Engineer: The target is a MerR family transcriptional regulator from Paracoccaceae: MTEYFTESQTIAAVIGLSKARLAAFLNADLITSTPSVQGATFRPVDLSRLALLCDLADNFDLDGDALGVVIGLIDQLHTARFHLFAMAEAIEAEPPDLRQRVGARFVGILAV

The starting nanobody, numbered sequentially along its chain, is: EVQLVESGGGLVQAGGSLRLSCVASGIRLEFYVTAWYRQPPGNERDWVATIDDYTTVYADSVKGRFTVSRDNAKNTLYLQMNSLEPEDTATYYCWDDYFDIWGQGTLVTVSS

Computed backbone of the complex, before any changes:
Amino acid sequence: MTEYFTESQTIAAVIGLSKARLAAFLNADLITSTPSVQGATFRPVDLSRLALLCDLADNFDLDGDALGVVIGLIDQLHTARFHLFAMAEAIEAEPPDLRQRVGARFVGILAV
Amino acid sequence: EVQLVESGGGLVQAGGSLRLSCVASGIRLEFYVTAWYRQPPGNERDWVATIDDYTTVYADSVKGRFTVSRDNAKNTLYLQMNSLEPEDTATYYCWDDYFDIWGQGTLVTVSS
């Protein structure tokens, strides 16, 4: 069961996050909230993303456009790594002869 | 099959320390947002801490006392609990965001 956090709980949990900074991230579409009758709410995964956004903004003095580029690249990297994992799992479910043929082709592609 | 198995719980005196482990099988923790939750006796499950590749985030009640970490080589999530208080008494669960999977829990009892 995923727990949702209020805006105030989120600001308290994330080092470097303020109400103004959270509003800026939301306005820049760097984070998505879950609407509720008491305002925006956030999941545990959102807390992690907000912490990353704060770290990047503070350590590299990034503005909204640059921060958006960096976070987008991180998202693409995560997706690529996850898809590679999923492909490896799918291949491991196949018979050994198919796994070996796929592996040989993969190595051959990388050598080019 | 995906499994999360917590261990390391037990009886400890107030002010003491305890280290919990959560060993995963069937998934690689390094690709997912993972977390610790706890359920005090007679109460609802409360969020404790969240970790991914980039950040860690803690509930206010445990900041400065608890440290979450991950050992990707051992596929294990850890919770180091220091300066334990009787209100930390709970069953502690590890959780994976992507599959929405919980472990069976490990009981921590903090006595005065």

Analyst: Every structure and outcome here comes from computational prediction, with nothing measured in a laboratory.

Engineer: What does glycine in place of Tyr98, in the binder's CDR3, do?

Analyst: The modelled interaction gets much stronger, making this variant the reference for further substitutions. The starting nanobody cannot be placed reliably on the target, whereas this one can. Gly98 makes no lasting contact, so the benefit may come from removing an obstructive ring or freeing the loop.

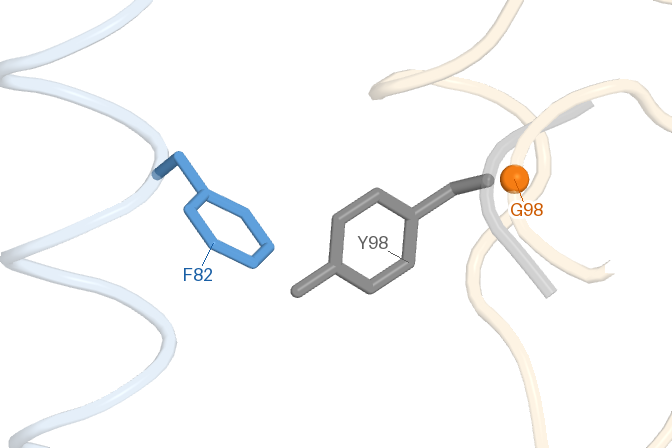
Glycine in place of Tyr98, with target Phe82; close-ups show old side chains in gray, new ones in orange and target residues in blue. Only one of the repeated predictions is pictured each time, with dashes for its possible hydrogen bonds; the description keeps to bonds found in a majority of the models.

Engineer: And valine in place of Phe31, in CDR1?

Analyst: That greatly weakens the modelled interaction, so the reference stays. Phe31 lies against the target's Arg81, Phe82 and Phe85, and with valine no dependable binding arrangement emerges. Valine is probably too small to cover this helical patch.

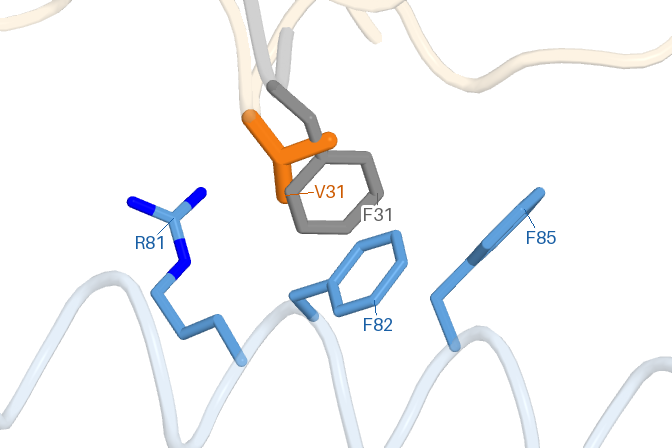
Valine in place of Phe31, with target Arg81, Phe82 and Phe85.

Engineer: What about methionine in place of Arg28 in CDR1, with leucine in place of Asp52 in CDR2?

Analyst: The modelled interaction is far weaker, and neither is kept. In the reference, Arg28 rests on target Phe85 and Asp52 grazes target Ser48. The variant's placement is uncertain, and either substitution could be responsible.

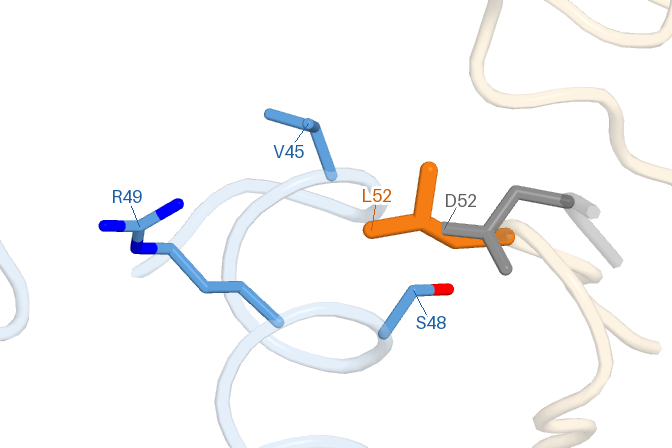
Leucine in place of Asp52, with target Val45, Ser48 and Arg49.

Engineer: How does leucine in place of Thr50, in CDR2, fare?

Analyst: It strengthens the modelled interaction and joins the reference. Threonine only brushes target Pro44 and Ser48, while leucine settles against both and Leu47, suggesting that its longer side chain fills spare room. The binder's Asp52 also gains a hydrogen bond to target Ser48, and its Asp100 meets target Met1.

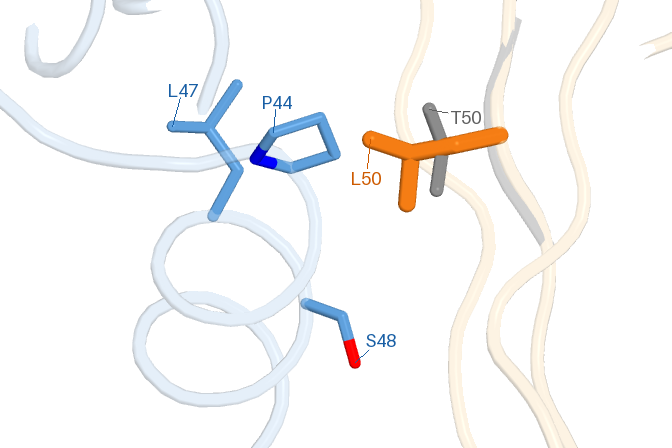
Leucine in place of Thr50, with target Pro44, Leu47 and Ser48.

Engineer: Suppose the binder has alanine in place of both Phe31 and Tyr32.

Analyst: The modelled interaction weakens sharply, leaving no reliable pose. In the reference, Phe31 adds a backbone hydrogen bond to target His78 to its packing, while Tyr32 hardly reaches target Phe82. Losing Phe31 seems the likelier cause, though this pair cannot establish that.

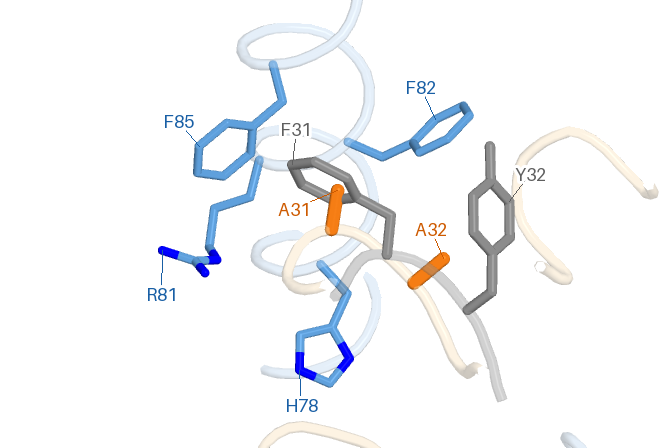
Alanine in place of Phe31 and Tyr32, with target His78, Arg81, Phe82 and Phe85.

Engineer: With Leu50 present, what does valine in place of Phe31 do?

Analyst: Again the modelled interaction is much weaker, and the binder has no convincing placement. The added packing at Leu50 apparently cannot make up for the missing ring.

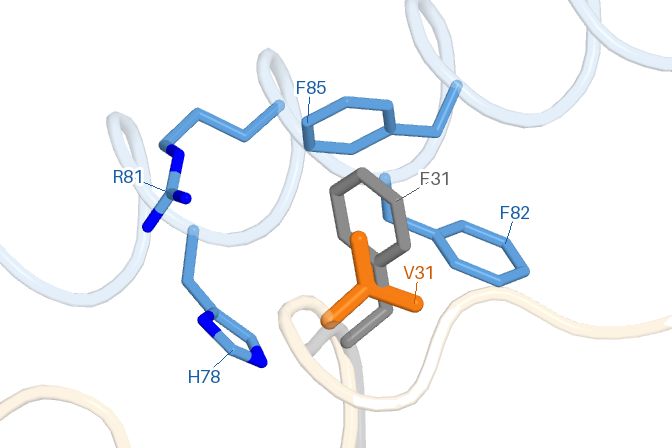
Valine in place of Phe31, alongside target His78, Arg81, Phe82 and Phe85.

Engineer: And methionine in place of Phe31?

Analyst: The modelled interaction gets weaker, though less drastically, so Phe31 stays. Methionine still contacts target Arg81, Phe82 and Phe85, and binder Tyr32 now leans on Phe82, but the backbone hydrogen bond to target His78 disappears. A long, flexible hydrophobic chain seems to replace the flat ring only partly.

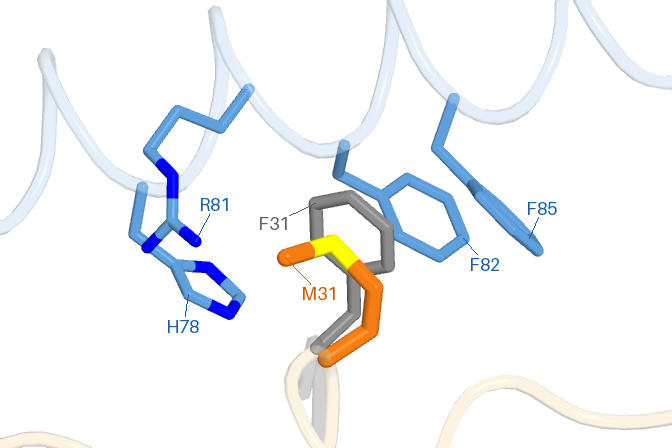
Methionine in place of Phe31, with target His78, Arg81, Phe82 and Phe85.

Engineer: What happens with tyrosine in place of Glu30 in CDR1 and asparagine in place of Thr55 in CDR2?

Analyst: Together they make the modelled interaction far weaker and are dropped. Glu30's salt bridge with target Arg81 becomes a hydrogen bond from an uncharged tyrosine. Thr55 touches target Ala51 and Leu52 and hydrogen-bonds to the Ser48 backbone, whereas asparagine keeps only Ala51. The lost charge pairing may matter, but the effects are not separated.

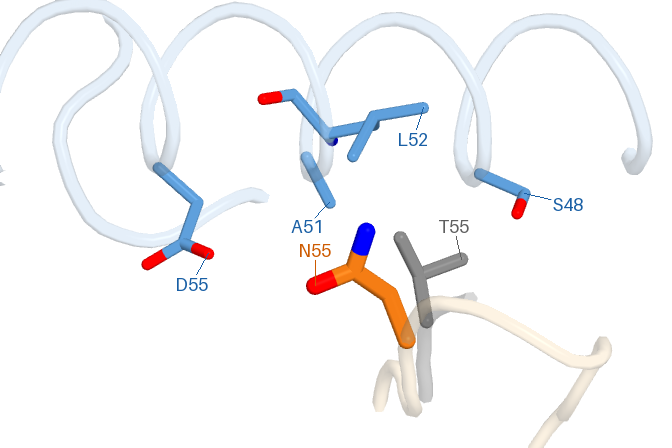
Asparagine in place of Thr55, with target Ser48, Ala51, Leu52 and Asp55.

Engineer: How about leucine in place of Val33 in CDR1 and tryptophan in place of Tyr54 in CDR2?

Analyst: The modelled interaction gets stronger, and both enter the reference. Leu33 keeps target Val45 and also reaches Pro44, while Trp54 sits on target Leu52 and Ile74 as tyrosine does. Target Ser48 gains a hydrogen bond from binder Thr55 but loses its packing with Leu50. Broader hydrophobic coverage may explain the gain, despite binder Asp46 approaching the target's similarly charged Glu3.

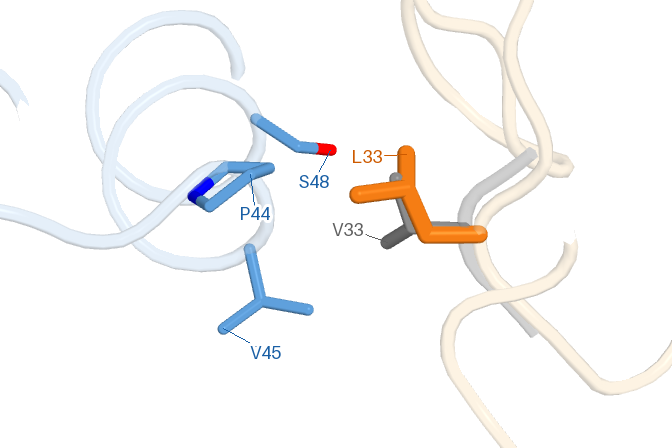
Leucine in place of Val33, with target Pro44, Val45 and Ser48.

Engineer: On this reference, what comes of valine in place of Phe31?

Analyst: A much weaker modelled interaction. This time a pose survives, with valine touching target Phe82 and Phe85 but missing His78 and Arg81, which phenylalanine also covers. Binder Glu30 loses its salt bridge to Arg81 too, so the ring may help position its neighbour.

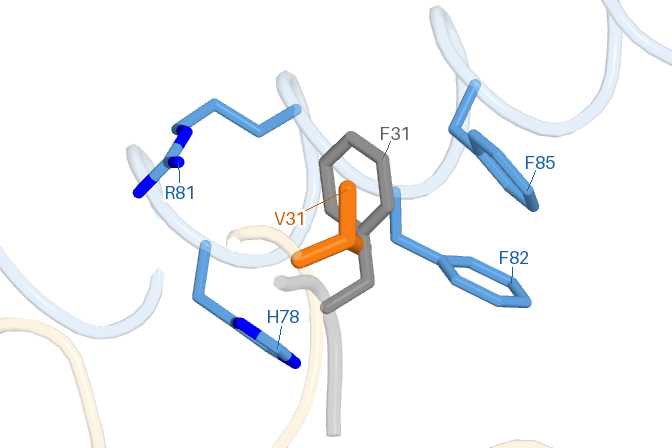
Valine in place of Phe31, shown with target His78, Arg81, Phe82 and Phe85.

Engineer: Consider histidine in place of Tyr32, phenylalanine in place of Leu33, glutamate in place of Asp52 and glycine in place of CDR3's Trp95.

Analyst: The modelled interaction becomes far weaker, and none carries forward. In the reference, Tyr32 skims target Phe82, Leu33 covers target Pro44 and Val45, Trp95 also rests on Pro44, and Asp52 hydrogen-bonds to target Ser48. With no trustworthy pose for the variant, the cause is unresolved.

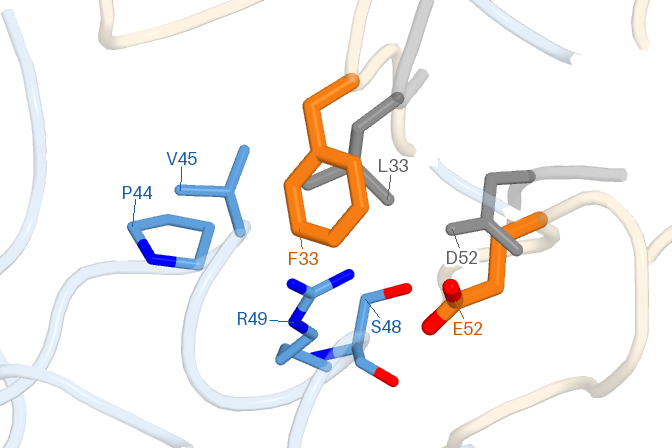
Phenylalanine in place of Leu33 and glutamate in place of Asp52, overlaid on the reference pose, with target Pro44, Val45, Ser48 and Arg49.

Engineer: What about alanine in place of Thr55?

Analyst: The modelled interaction is essentially unchanged, and the reference stands. Alanine gives up the hydrogen bond to target Ser48 and the packing on Ala51 and Leu52, but nestles against Ser48, while binder Val57 reaches target Leu47. These changes may offset each other.

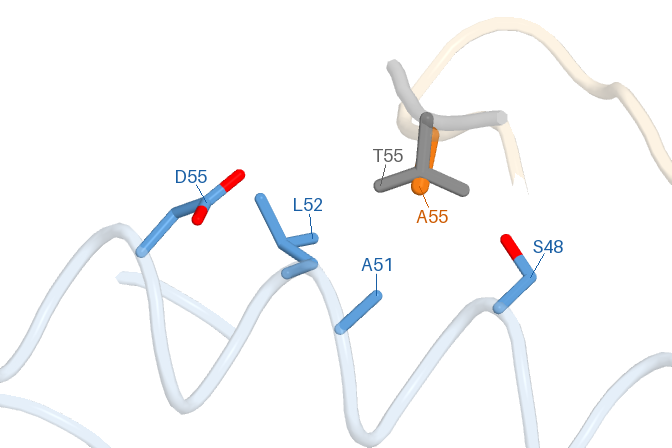
Alanine in place of Thr55, with target Ser48, Ala51, Leu52 and Asp55.

Engineer: And valine in place of Phe31 with tyrosine in place of Trp54?

Analyst: That pair leaves the modelled interaction much weaker and is discarded. Valine again misses target His78 and Arg81, although Tyr54 picks up His78 and binder Glu30 meets target Phe85. Valine alone causes a large loss on this reference, so it probably accounts for this one.

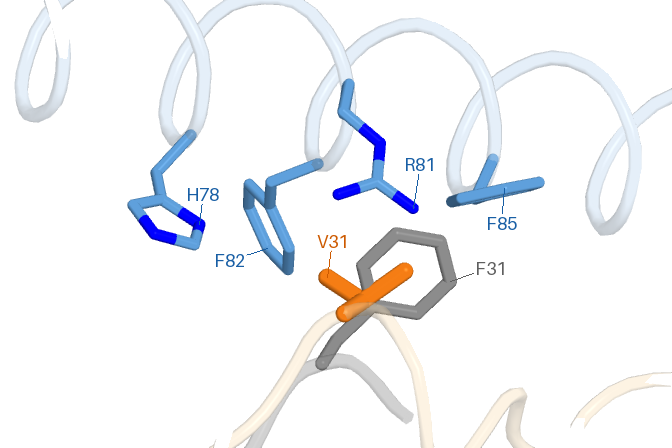
Valine in place of Phe31, with the target's His78, Arg81, Phe82 and Phe85.

Engineer: What follows from isoleucine in place of Phe31 and glutamine in place of CDR3's Asp97?

Analyst: The modelled interaction weakens greatly, so neither stays. Isoleucine retains only target Phe85, and the binder's Glu30 salt bridge breaks. Gln97 presses on target Val45, which aspartate scarcely reaches, and binder Tyr32 and Trp47 gain packing on target Phe82 and Leu47 respectively. Those additions apparently cannot compensate.

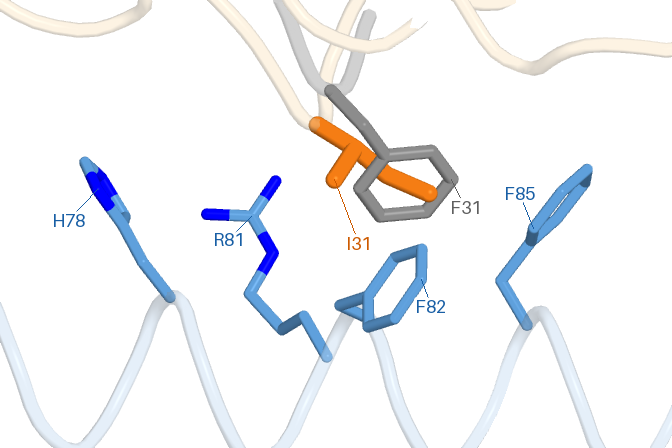
Isoleucine in place of Phe31, with target His78, Arg81, Phe82 and Phe85.

Engineer: How does isoleucine in place of Arg28 do alongside valine in place of Phe31?

Analyst: The modelled interaction is far weaker than the reference's. Ile28 keeps target Phe85 and adds packing and a backbone hydrogen bond with Glu89, while binder Glu30 and Tyr32 lie against target Arg81 and Phe82. Yet Val31 covers only Phe82 and Phe85, which seems to outweigh the additions.

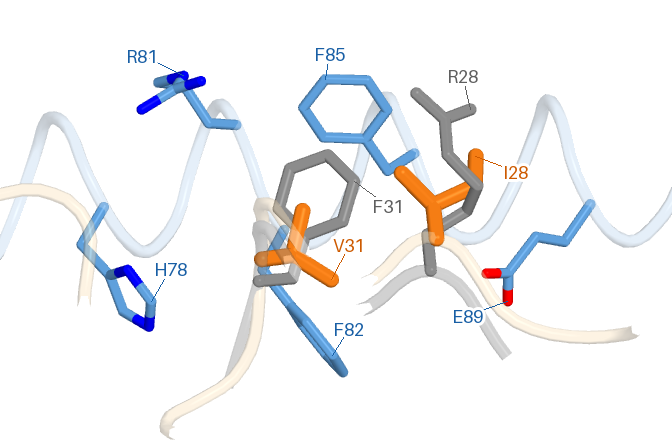
Valine in place of Phe31 and isoleucine in place of Arg28, with target His78, Arg81, Phe82, Phe85 and Glu89.

Engineer: And histidine in place of Gly98?

Analyst: The modelled interaction holds about level, and the reference keeps glycine. Neither residue touches the target consistently. This suggests that the earlier gain owes more to removing tyrosine than to glycine's flexibility, though the contacts do not show why.

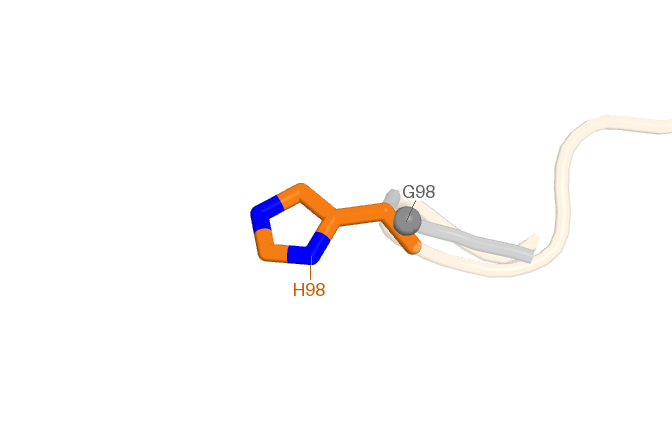
Histidine in place of Gly98, with no target residue near enough to draw.

Engineer: What does isoleucine in place of Arg28 do alone?

Analyst: It weakens the modelled interaction, so arginine remains. Both side chains rest on target Phe85, leaving the difference unexplained by contacts.

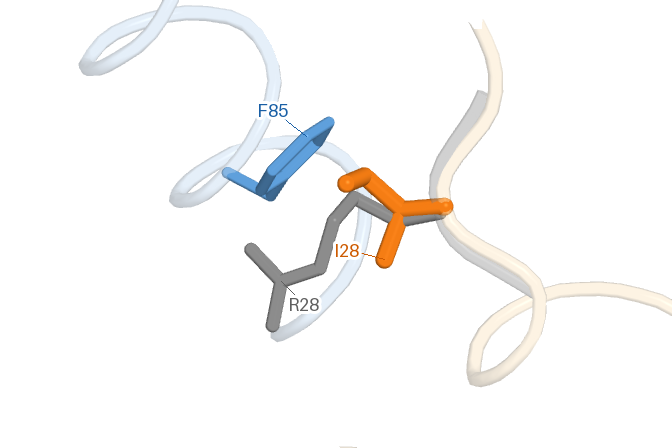
Isoleucine in place of Arg28, with target Phe85.

Engineer: What about histidine in place of Leu50, tyrosine in place of Trp54, alanine in place of Thr55 and histidine in place of Gly98?

Analyst: The modelled interaction gets stronger, and this variant becomes the reference. His50 preserves the packing on target Pro44 and Leu47 while hydrogen-bonding to Ser48 and the Pro44 backbone. Tyr54 keeps target Leu52 and Ile74, adds Ser48, Ile71 and His78, and hydrogen-bonds to Asp75. Ala55 trades threonine's contacts for packing on Ser48, and His98 makes no stable contact.

Target His78 loses binder Phe31 but gains a hydrogen bond from binder Asp53. The binder's Tyr32 and Val57 add packing, and its Asp46 no longer sits close to target Glu3. Since Ala55 and His98 each change little alone, positions 50 and 54 plausibly drive the gain, but neither is isolated.

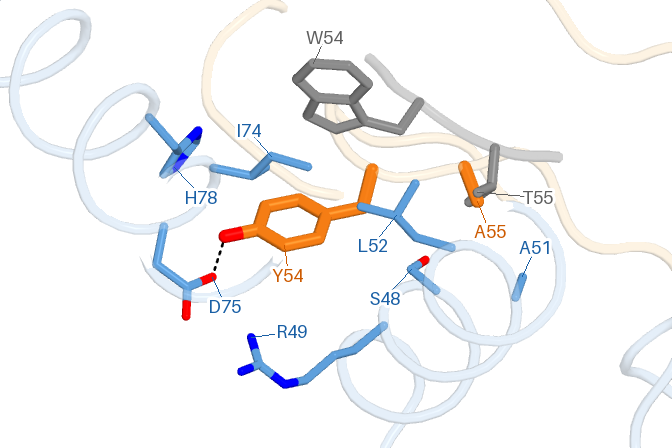
Tyrosine in place of Trp54 and alanine in place of Thr55, with target Ser48, Arg49, Ala51, Leu52, Ile74, Asp75 and His78.

Engineer: Which design is best overall?

Analyst: That last variant, whose modelled interaction is far stronger than the starting nanobody's. It differs by Leu33, His50, Ala55 and His98: EVQLVESGGGLVQAGGSLRLSCVASGIRLEFYLTAWYRQPPGNERDWVAHIDDYATVYADSVKGRFTVSRDNAKNTLYLQMNSLEPEDTATYYCWDDHFDIWGQGTLVTVSS

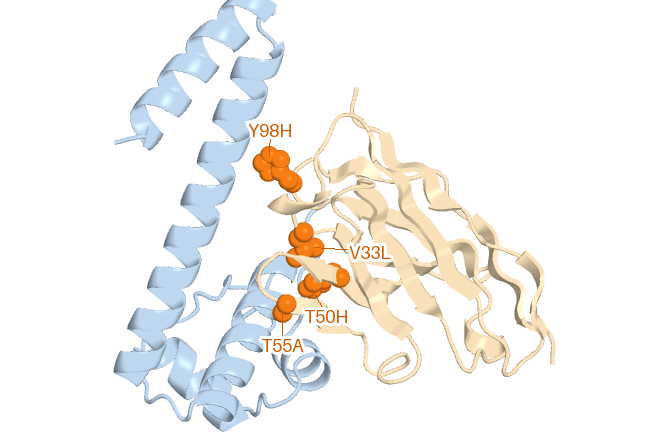
The final complex, with the target pale blue, the binder pale orange and side chains that differ from the start as orange spheres.

Engineer: What does this target want from a binder?

Analyst: Most clearly, the predictions favor phenylalanine at binder position 31, against the target's Arg81, Phe82 and Phe85, flanked by Arg28 and a salt-bridging Glu30. Around target Pro44, they favor more reach than threonine offers at 50, with Leu33 and Trp95 alongside. In combination, they also favor side chains that both pack and hydrogen-bond: His50 at target Pro44 and Ser48, and Tyr54 at target Ile74 and Asp75. Binder Asp52 and Asp53 supply polar partners for target Ser48, His78 and Arg81.

Binder position 55 tolerates threonine or alanine, and 98 glycine or histidine. The predictions argue against tyrosine at 98, isoleucine at 28 and, most consistently, exchanging Phe31 for a non-aromatic side chain.